# A nanobody against a Sutterellaceae transcriptional regulator

The target is a transcriptional regulator from Sutterellaceae, possibly a single domain of it: MNETAKSFFRSLTAEEKDAVAAKCGINRRYLNNLIYGDKRHPGVKLAAKIERATSCRITREQLRPDVDWKLLSGIL

The starting nanobody, numbered sequentially like the target: EVQLVESGGGQVETGGSLRLSCQASGSFFDILAVAWFRQRPGKEREFVATILMALGLTTYGSSVKGRFTISRDNAKSTVYLQMNSLKPEDTAVYYCYAILDRSVSWGQGTQVTVSS

The predicted pose of the binder on its target:
């Protein structure tokens, strides 16, 4: 994920992070690894779930800037 | 992850045809989408064609629609770009691109040169 997405997550309370993890069907430890880890990034399917869970406050493009998301339109 | 190797580039006269190949090594059946991009001299990389692997749905850039066809051969782990009615404007380095859930891959590129 890019620095904008990391900065957003680091501004959340613990309760808000728990809510995002729950909405995405992941545990809080895994979410923390995505935020604070050096080499971790969400898969494209999880990135789409995080975008929805944050009401587009973080976009899938910010979570996976390496992916050309236009190519995946209609399958996520 | 996958590694992608393009081949089939070369020089051809206006009106000619070429077929590019993008061979994948590794997790071919995990690929969600394969696309071809091209970069003309001094220009940004631009979209050419894509295939969504699960459904076989294809989409083309407007400048190549009707002339180029993207296809796949699952047994050979290969995606093709058939290029017909080639024009000098099609001269570019052509790149294969694949999206998996956790990774993307680019090929090294193959040069296509269309002479007048």
């Amino acid at each position: 994920m890019n620095e904008t997405a990391k900065s957003f997550f680091r501004s959340l309370t613990a309760e808000e992070k728990d809510a995002v993890a729950a909405k995405c069907g992941i545990n809080r430890r895994y979410l923390n690894n995505l935020i604070y880890g050096d080499k971790r990034h969400p898969g494209v399917k999880l990135a789409a779930k995080i975008e929805r869970a944050t009401s587009c406050r973080i976009t899938r493009e910010q979570l996976r800037p390496d992916v050309d998301w236009k190519l995946l339109s209609g399958i996520l | 992850e996958v590694q992608l190797v393009e081949s089939g580039g070369g020089q051809v006269e206006t009106g000619g045809s070429l077929r590019l190949s993008c061979q994948a090594s590794g997790s071919f059946f995990d690929i969600l989408a394969v696309a071809w991009f091209r970069q003309r001299p001094g220009k940004e990389r631009e979209f050419v064609a894509t295939i969504l692997m699960a459904l076989g749905l294809t989409t083309y850039g407007s400048s190549v629609k009707g002339r180029f066809t993207i296809s796949r051969d699952n047994a050979k782990s290969t995606v093709y770009l058939q290029m017909n009615s080639l024009k000098p404007e099609d001269t570019a380095v052509y790149y294969c691109y694949a999206i998996l859930d956790r990774s993307v891959s680019w090929g090294q590129g193959t040069q296509v040169t269309v002479s007048s």

All structures and binding effects described here come from computation, not experiment.

## Trial 1

The starting design, our first template, receives Y to F at position 97 and I to V at position 99, both in CDR3. Y97 hydrogen-bonds to the backbone of target D66 and D68 and rests against D68 and L71, while I99 packs against target V67, L71 and L72.

The variant is predicted to bind much worse and has no reliable pose. Losing a hydroxyl and a methyl group together may weaken both polar anchoring and hydrophobic fit.

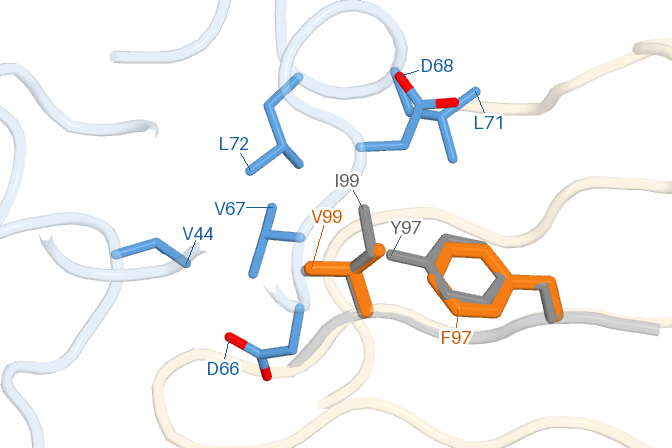
Y to F at position 97 and I to V at position 99 near target D66, D68, L71 and L72, with old side chains gray, new ones orange and target residues blue. These views use one predicted model apiece and draw its polar contacts as dashes; the description keeps to bonds found in a majority of the models.

## Trial 2

The replacements are A to Y at position 33 in CDR1 and R to W at position 102 in CDR3. A33 grazes target L71 and L72. R102 hydrogen-bonds to target Y30 and, through its backbone, to H41.

The modelled interface deteriorates sharply, leaving the placement uncertain. Either large ring could be hard to accommodate.

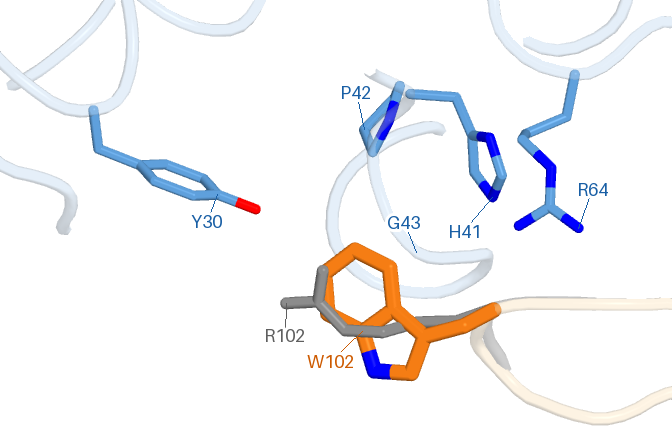
R to W at position 102, with target Y30, H41 and G43.

## Trial 3

Next come I to H at position 99 and L to I at position 100. I99 lies against target V67, L71 and L72, whereas L100 only brushes target V44.

This design comes out far behind in the prediction, without a dependable pose. A polar imidazole probably suits that aliphatic patch poorly, although the neighbouring replacement may contribute.

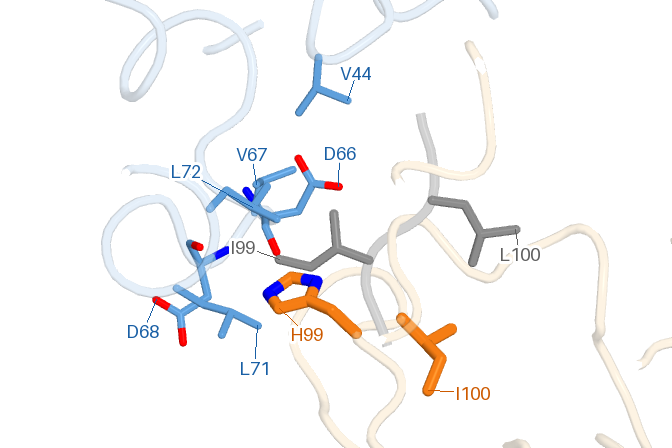
I to H at position 99 and L to I at position 100, with target V44, V67, L71 and L72.

## Trial 4

This trial pairs D to L at position 101 with R to S at position 102. D101 sits against target G43, its side chain bonding to the backbone of V44 and K45 and its own backbone to V44 and R64. R102 bonds to target Y30 and H41.

The result is a poorer predicted binder whose pose is unresolved. Leucine's side chain cannot hydrogen-bond, and serine is probably too short to reach target Y30.

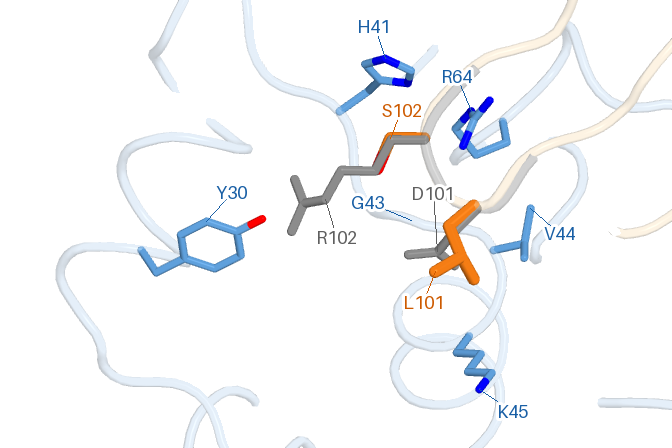
D to L at position 101 and R to S at position 102, with target Y30, H41, V44 and K45.

## Trial 5

Here we have F to Y at position 28 in CDR1 and L to Q at position 100 in CDR3. F28 has no stable target contact, and L100 just reaches target V44.

The variant is predicted to bind better and becomes the template. Y28 remains off the interface and Q100 still only skims target V44, so the contacts do not explain the gain.

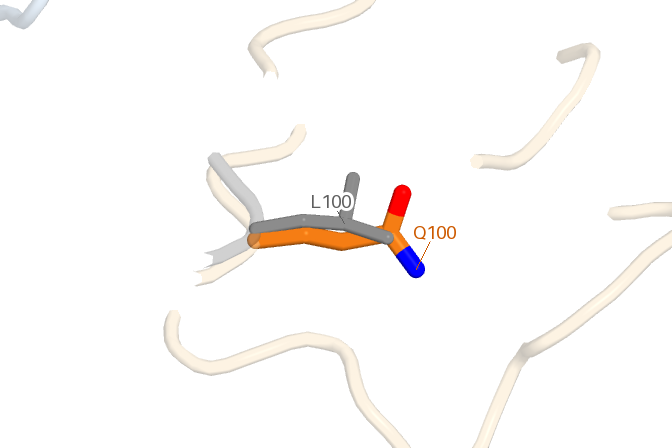
L to Q at position 100, with no target residue close enough to draw.

## Trial 6

The replacements are A to P at position 33, L to F at position 52 in CDR2, and S to A at position 103 in CDR3. L52 packs against target L72 and I75. A33 lightly touches target L71 and L72, and S103 grazes target R64.

Predicted binding is much worse, and no pose is convincing. Proline may distort CDR1, or phenylalanine may crowd the hydrophobic contact.

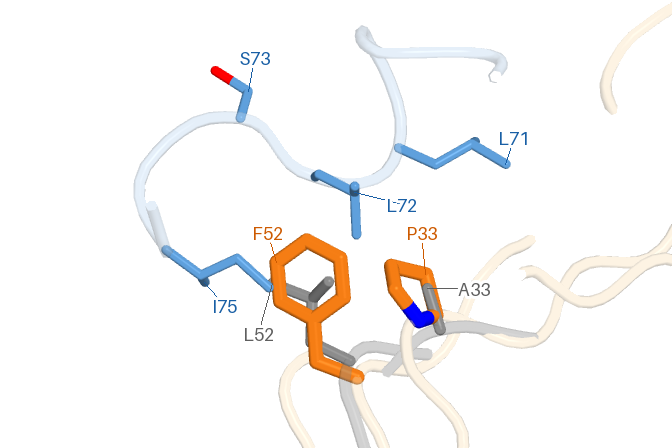
L to F at position 52 and A to P at position 33, overlaid on the template's pose beside target L71, L72 and I75.

## Trial 7

CDR3 receives D to N at position 101 and S to V at position 103. D101 packs against target G43 and K45 and bonds to V44, K45 and R64, while S103 is marginal to R64.

The design comes out behind in the prediction, although both new residues keep the old contacts. Target V44 and K45 begin a helix, where exposed backbone amides often favor a negative partner. The lost charge may therefore matter, but valine's effect cannot be separated from it.

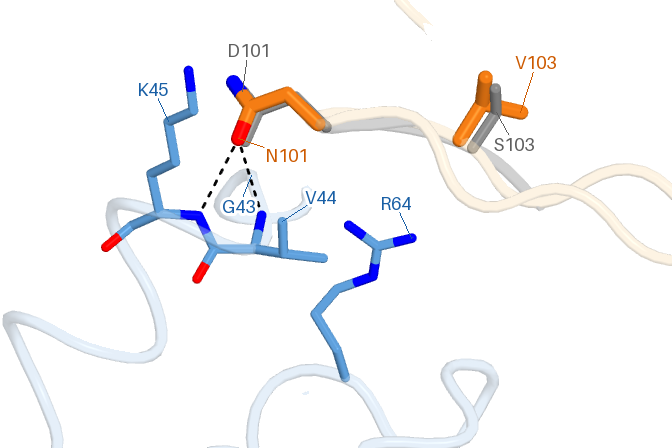
D to N at position 101 and S to V at position 103, with target G43, V44, K45 and R64.

## Trial 8

This variant carries T to Y at position 50 in CDR2 and Y to T at position 97. Both original residues press on target L71, and Y97 also lies against target D68 and bonds to its backbone.

It is a far poorer predicted binder, with no settled placement. Moving the ring plausibly crowds one side of target L71 and uncovers the other.

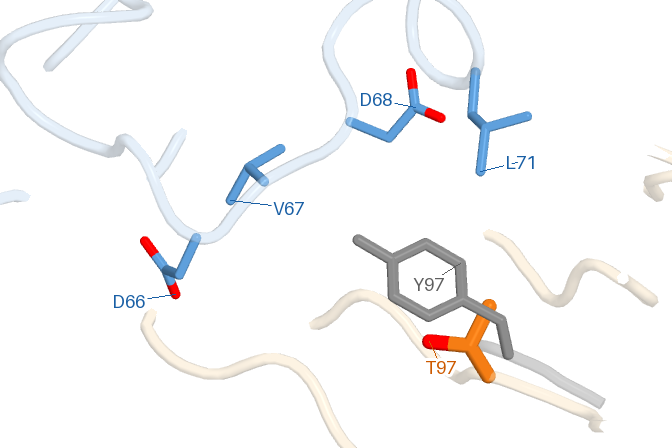
Y to T at position 97, with target D66, V67, D68 and L71.

## Trial 9

Now A to N at position 33 accompanies I to V at position 99. A33 sits at the edge of target L71 and L72, which I99 covers along with V67.

The modelled interface deteriorates greatly and the pose becomes unreliable. Valine at 99 has again fared badly, suggesting that isoleucine's reach matters, though a polar amide beside the target's leucines could also be costly.

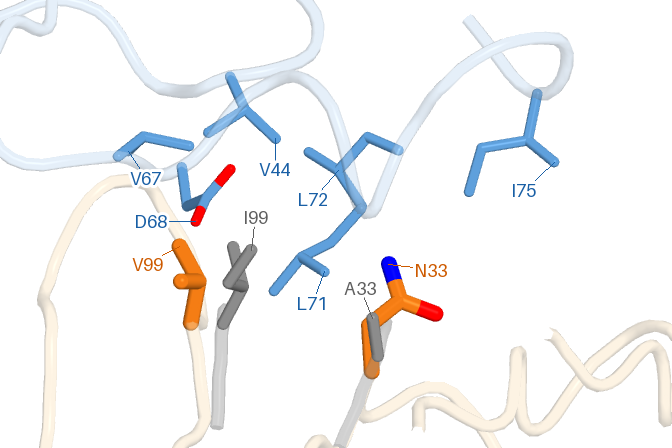
I to V at position 99 and A to N at position 33, overlaid on the template's pose near target V67, L71 and L72.

## Trial 10

CDR3 takes Y to R at position 97, D to W at position 101 and V to Y at position 104. Y97 engages target D68 and L71, D101 bonds to target V44, K45 and R64, and V104 rests on target V67.

The variant is predicted to bind far worse, and its position is uncertain. Tryptophan cannot accept hydrogen bonds as aspartate does, and the added bulk may disrupt the loop's fit.

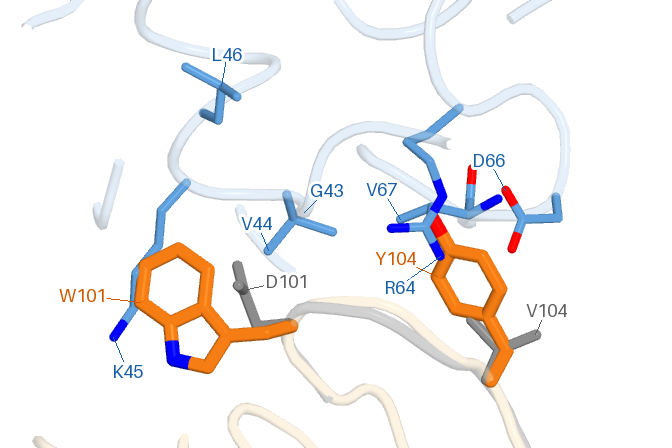
D to W at position 101 and V to Y at position 104, overlaid on the template's pose with target V44, K45, R64 and V67.

## Trial 11

The replacements are V to T at position 34 in CDR1, L to R at position 57 in CDR2, and R to H at position 102. Neither V34 nor L57 contacts the target consistently. R102 bonds to target Y30 and H41 but lies near the similarly charged target R40.

The modelled interface improves, and this becomes the template. H102 loses the bond to target Y30, keeps its backbone bond to H41, and settles against G43, bonding to that residue's backbone. R57 brushes target S73, G74 and I75, while T34 stays clear. Relief of charge repulsion is a plausible reason, though no replacement is isolated.

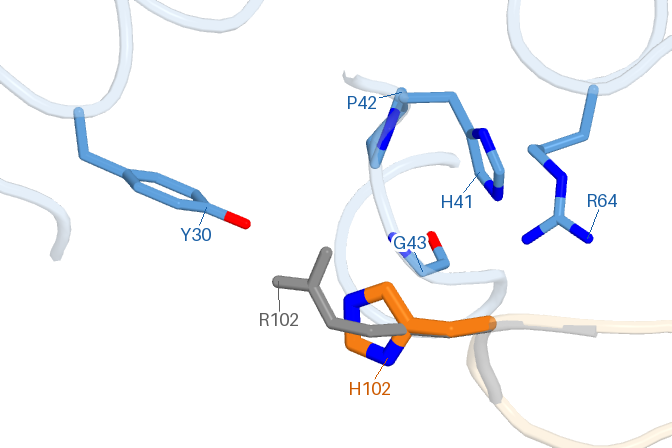
R to H at position 102, with target Y30, H41 and G43.

## Trial 12

This trial combines A to L at position 54 in CDR2 with S to Y at position 103. A54 has no lasting target contact, and S103 grazes target R64.

Predicted binding is essentially unchanged, so the template stays. L54 gains no contact and Y103 remains marginal, suggesting room for bulk at both sites. H102 loses its bond to the backbone of target G43.

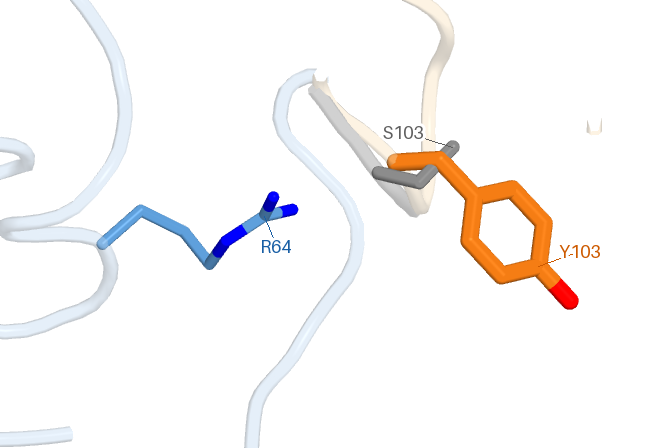
S to Y at position 103, beside target R64.

## Trial 13

Here the replacements are Y to R at position 97 and H to Y at position 102. Y97 packs against target D68 and L71 and bonds to the D68 backbone. H102 bonds to target H41 and G43 and rests on G43.

The design comes out far behind in the prediction. R97 gains a salt bridge to target D68 and a bond to the D66 backbone, but neither it nor binder A35 now packs against L71. Y102 lies on target P42 and G43, retaining the H41 bond but not the G43 bond. The new charge pair probably cannot compensate for uncovering target L71.

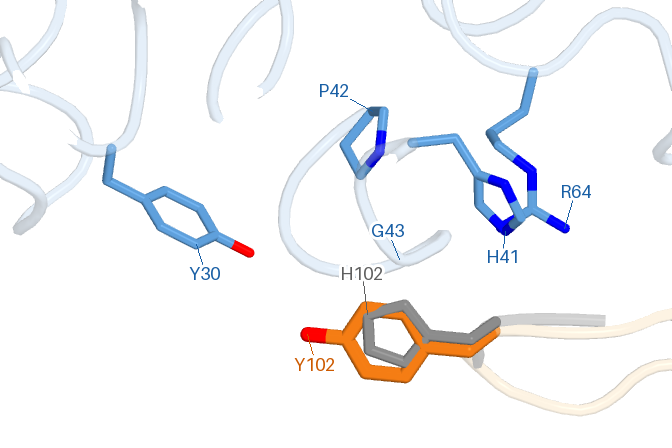
H to Y at position 102, with target H41, P42 and G43.

## Trial 14

The variant has L to A at position 32 in CDR1, A to R at position 33 and Y to I at position 97. L32 skims target V44, K45 and L72, and A33 skims L71 and L72. Y97 holds target D68 and L71.

It is predicted to bind much worse and lacks a trustworthy pose. Isoleucine has neither tyrosine's ring nor its hydroxyl, and arginine may bring unwelcome charge to the hydrophobic patch.

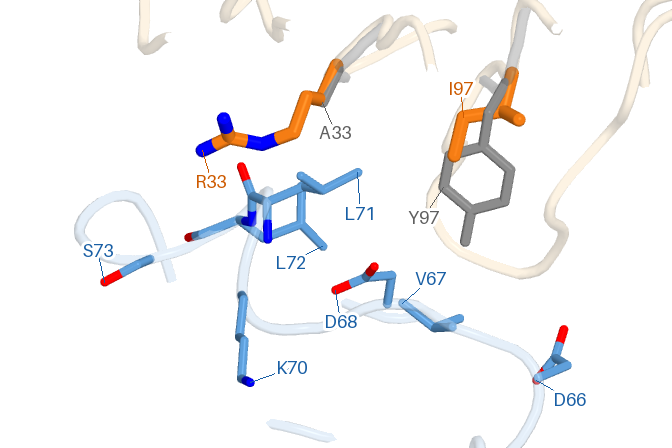
Y to I at position 97 and A to R at position 33, overlaid on the template's pose near target D68, L71 and L72.

## Trial 15

Next are L to R at position 32, I to T at position 99 and S to K at position 103. L32 lightly meets target V44, K45 and L72, I99 packs against V67, L71 and L72, and S103 borders R64.

The modelled interface deteriorates severely, with no clear placement. Threonine offers less hydrophobic surface, and the new positive charges may be repelled by target K45 and R64.

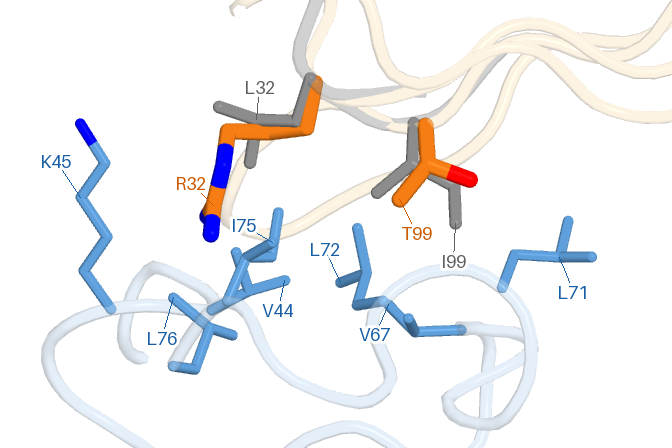
I to T at position 99 and L to R at position 32, overlaid on the template's pose with target K45, V67, L71 and L72.

## Trial 16

This trial brings A to F at position 33, A to S at position 35 in CDR1 and S to G at position 103. A35 packs against target L71, A33 grazes L71 and L72, and S103 grazes R64.

A far poorer predicted binder results, its pose undetermined. Every replacement of A33 has accompanied a large loss, suggesting limited space there, although none was made alone.

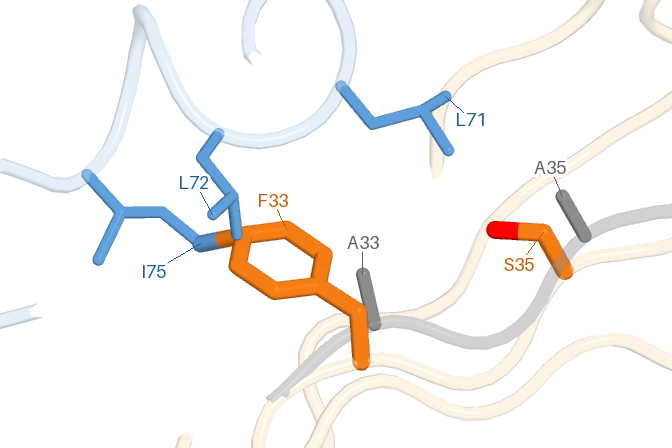
A to F at position 33 and A to S at position 35, with target L71, L72 and I75.

## Trial 17

CDR2 receives L to P at position 52 and R to F at position 57. L52 rests on target I75, and R57 brushes target S73, G74 and I75.

The variant is predicted to bind worse. P52 still packs against target I75, but F57 makes no lasting contact. Losing that peripheral touch may matter, or proline may strain the loop.

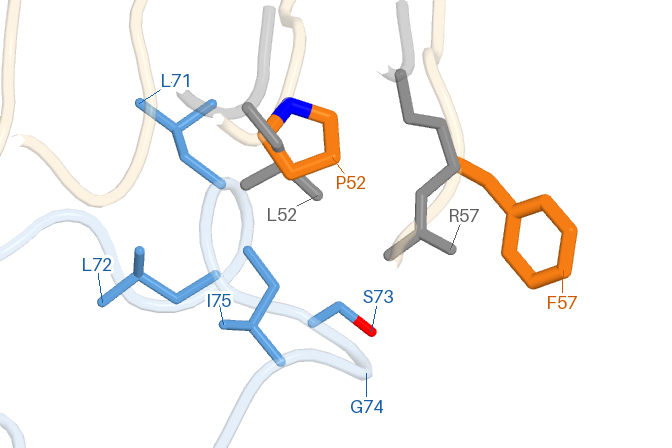
L to P at position 52 and R to F at position 57, with target S73, G74 and I75.

## Trial 18

The replacements are L to S at position 55 in CDR2 and S to Y at position 103. L55 only just meets target I75, as S103 does target R64.

The design comes out ahead in the prediction and becomes the template. S55 has no stable contact, Y103 remains marginal, and H102 again loses its bond to target G43. Since Y103 brought no gain alongside L54, serine may be helping by removing an exposed hydrophobic side chain, but the contacts do not explain the improvement.

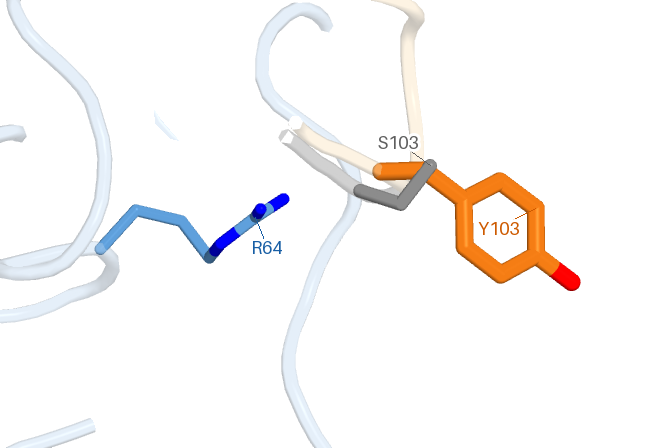
S to Y at position 103, next to target R64.

## What this target wants from a binder

The best design carries the replacements from trials 5, 11 and 18. It has a confidently modelled interface and is predicted to bind far better than the start.

Its sequence is: EVQLVESGGGQVETGGSLRLSCQASGSYFDILATAWFRQRPGKEREFVATILMASGRTTYGSSVKGRFTISRDNAKSTVYLQMNSLKPEDTAVYYCYAIQDHYVSWGQGTQVTVSS

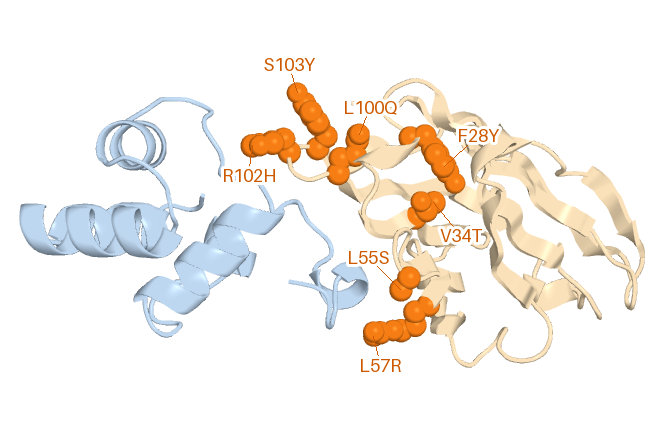
The final complex, with the target pale blue, the binder pale orange and side chains that differ from the start as orange spheres.

The predictions favor a close hydrophobic fit around target L71, supplied by binder A35, T50, Y97, I99 and framework residues F37 and F47. Tyrosine at 97 combines ring packing with a bond to the target D68 backbone, and isoleucine at 99 also covers target V67 and L72. Aliphatic L52 and V104 extend the contact to target I75 and V67, respectively, while position 33 appears best left as alanine.

On the polar side, they favor aspartate at binder position 101, facing the backbone of target V44 and K45, and histidine at 102 against target G43. Most retained replacements lie at or beyond the interface edge, where polar side chains such as S55, R57 and Q100 appear acceptable.

Because the replacements came in groups, individual assignments remain inferences. Overall, the predictions argue against crowding or uncovering target L71, trading its packing for a salt bridge, shortening binder I99 or making it polar, and removing the carboxylate of binder D101.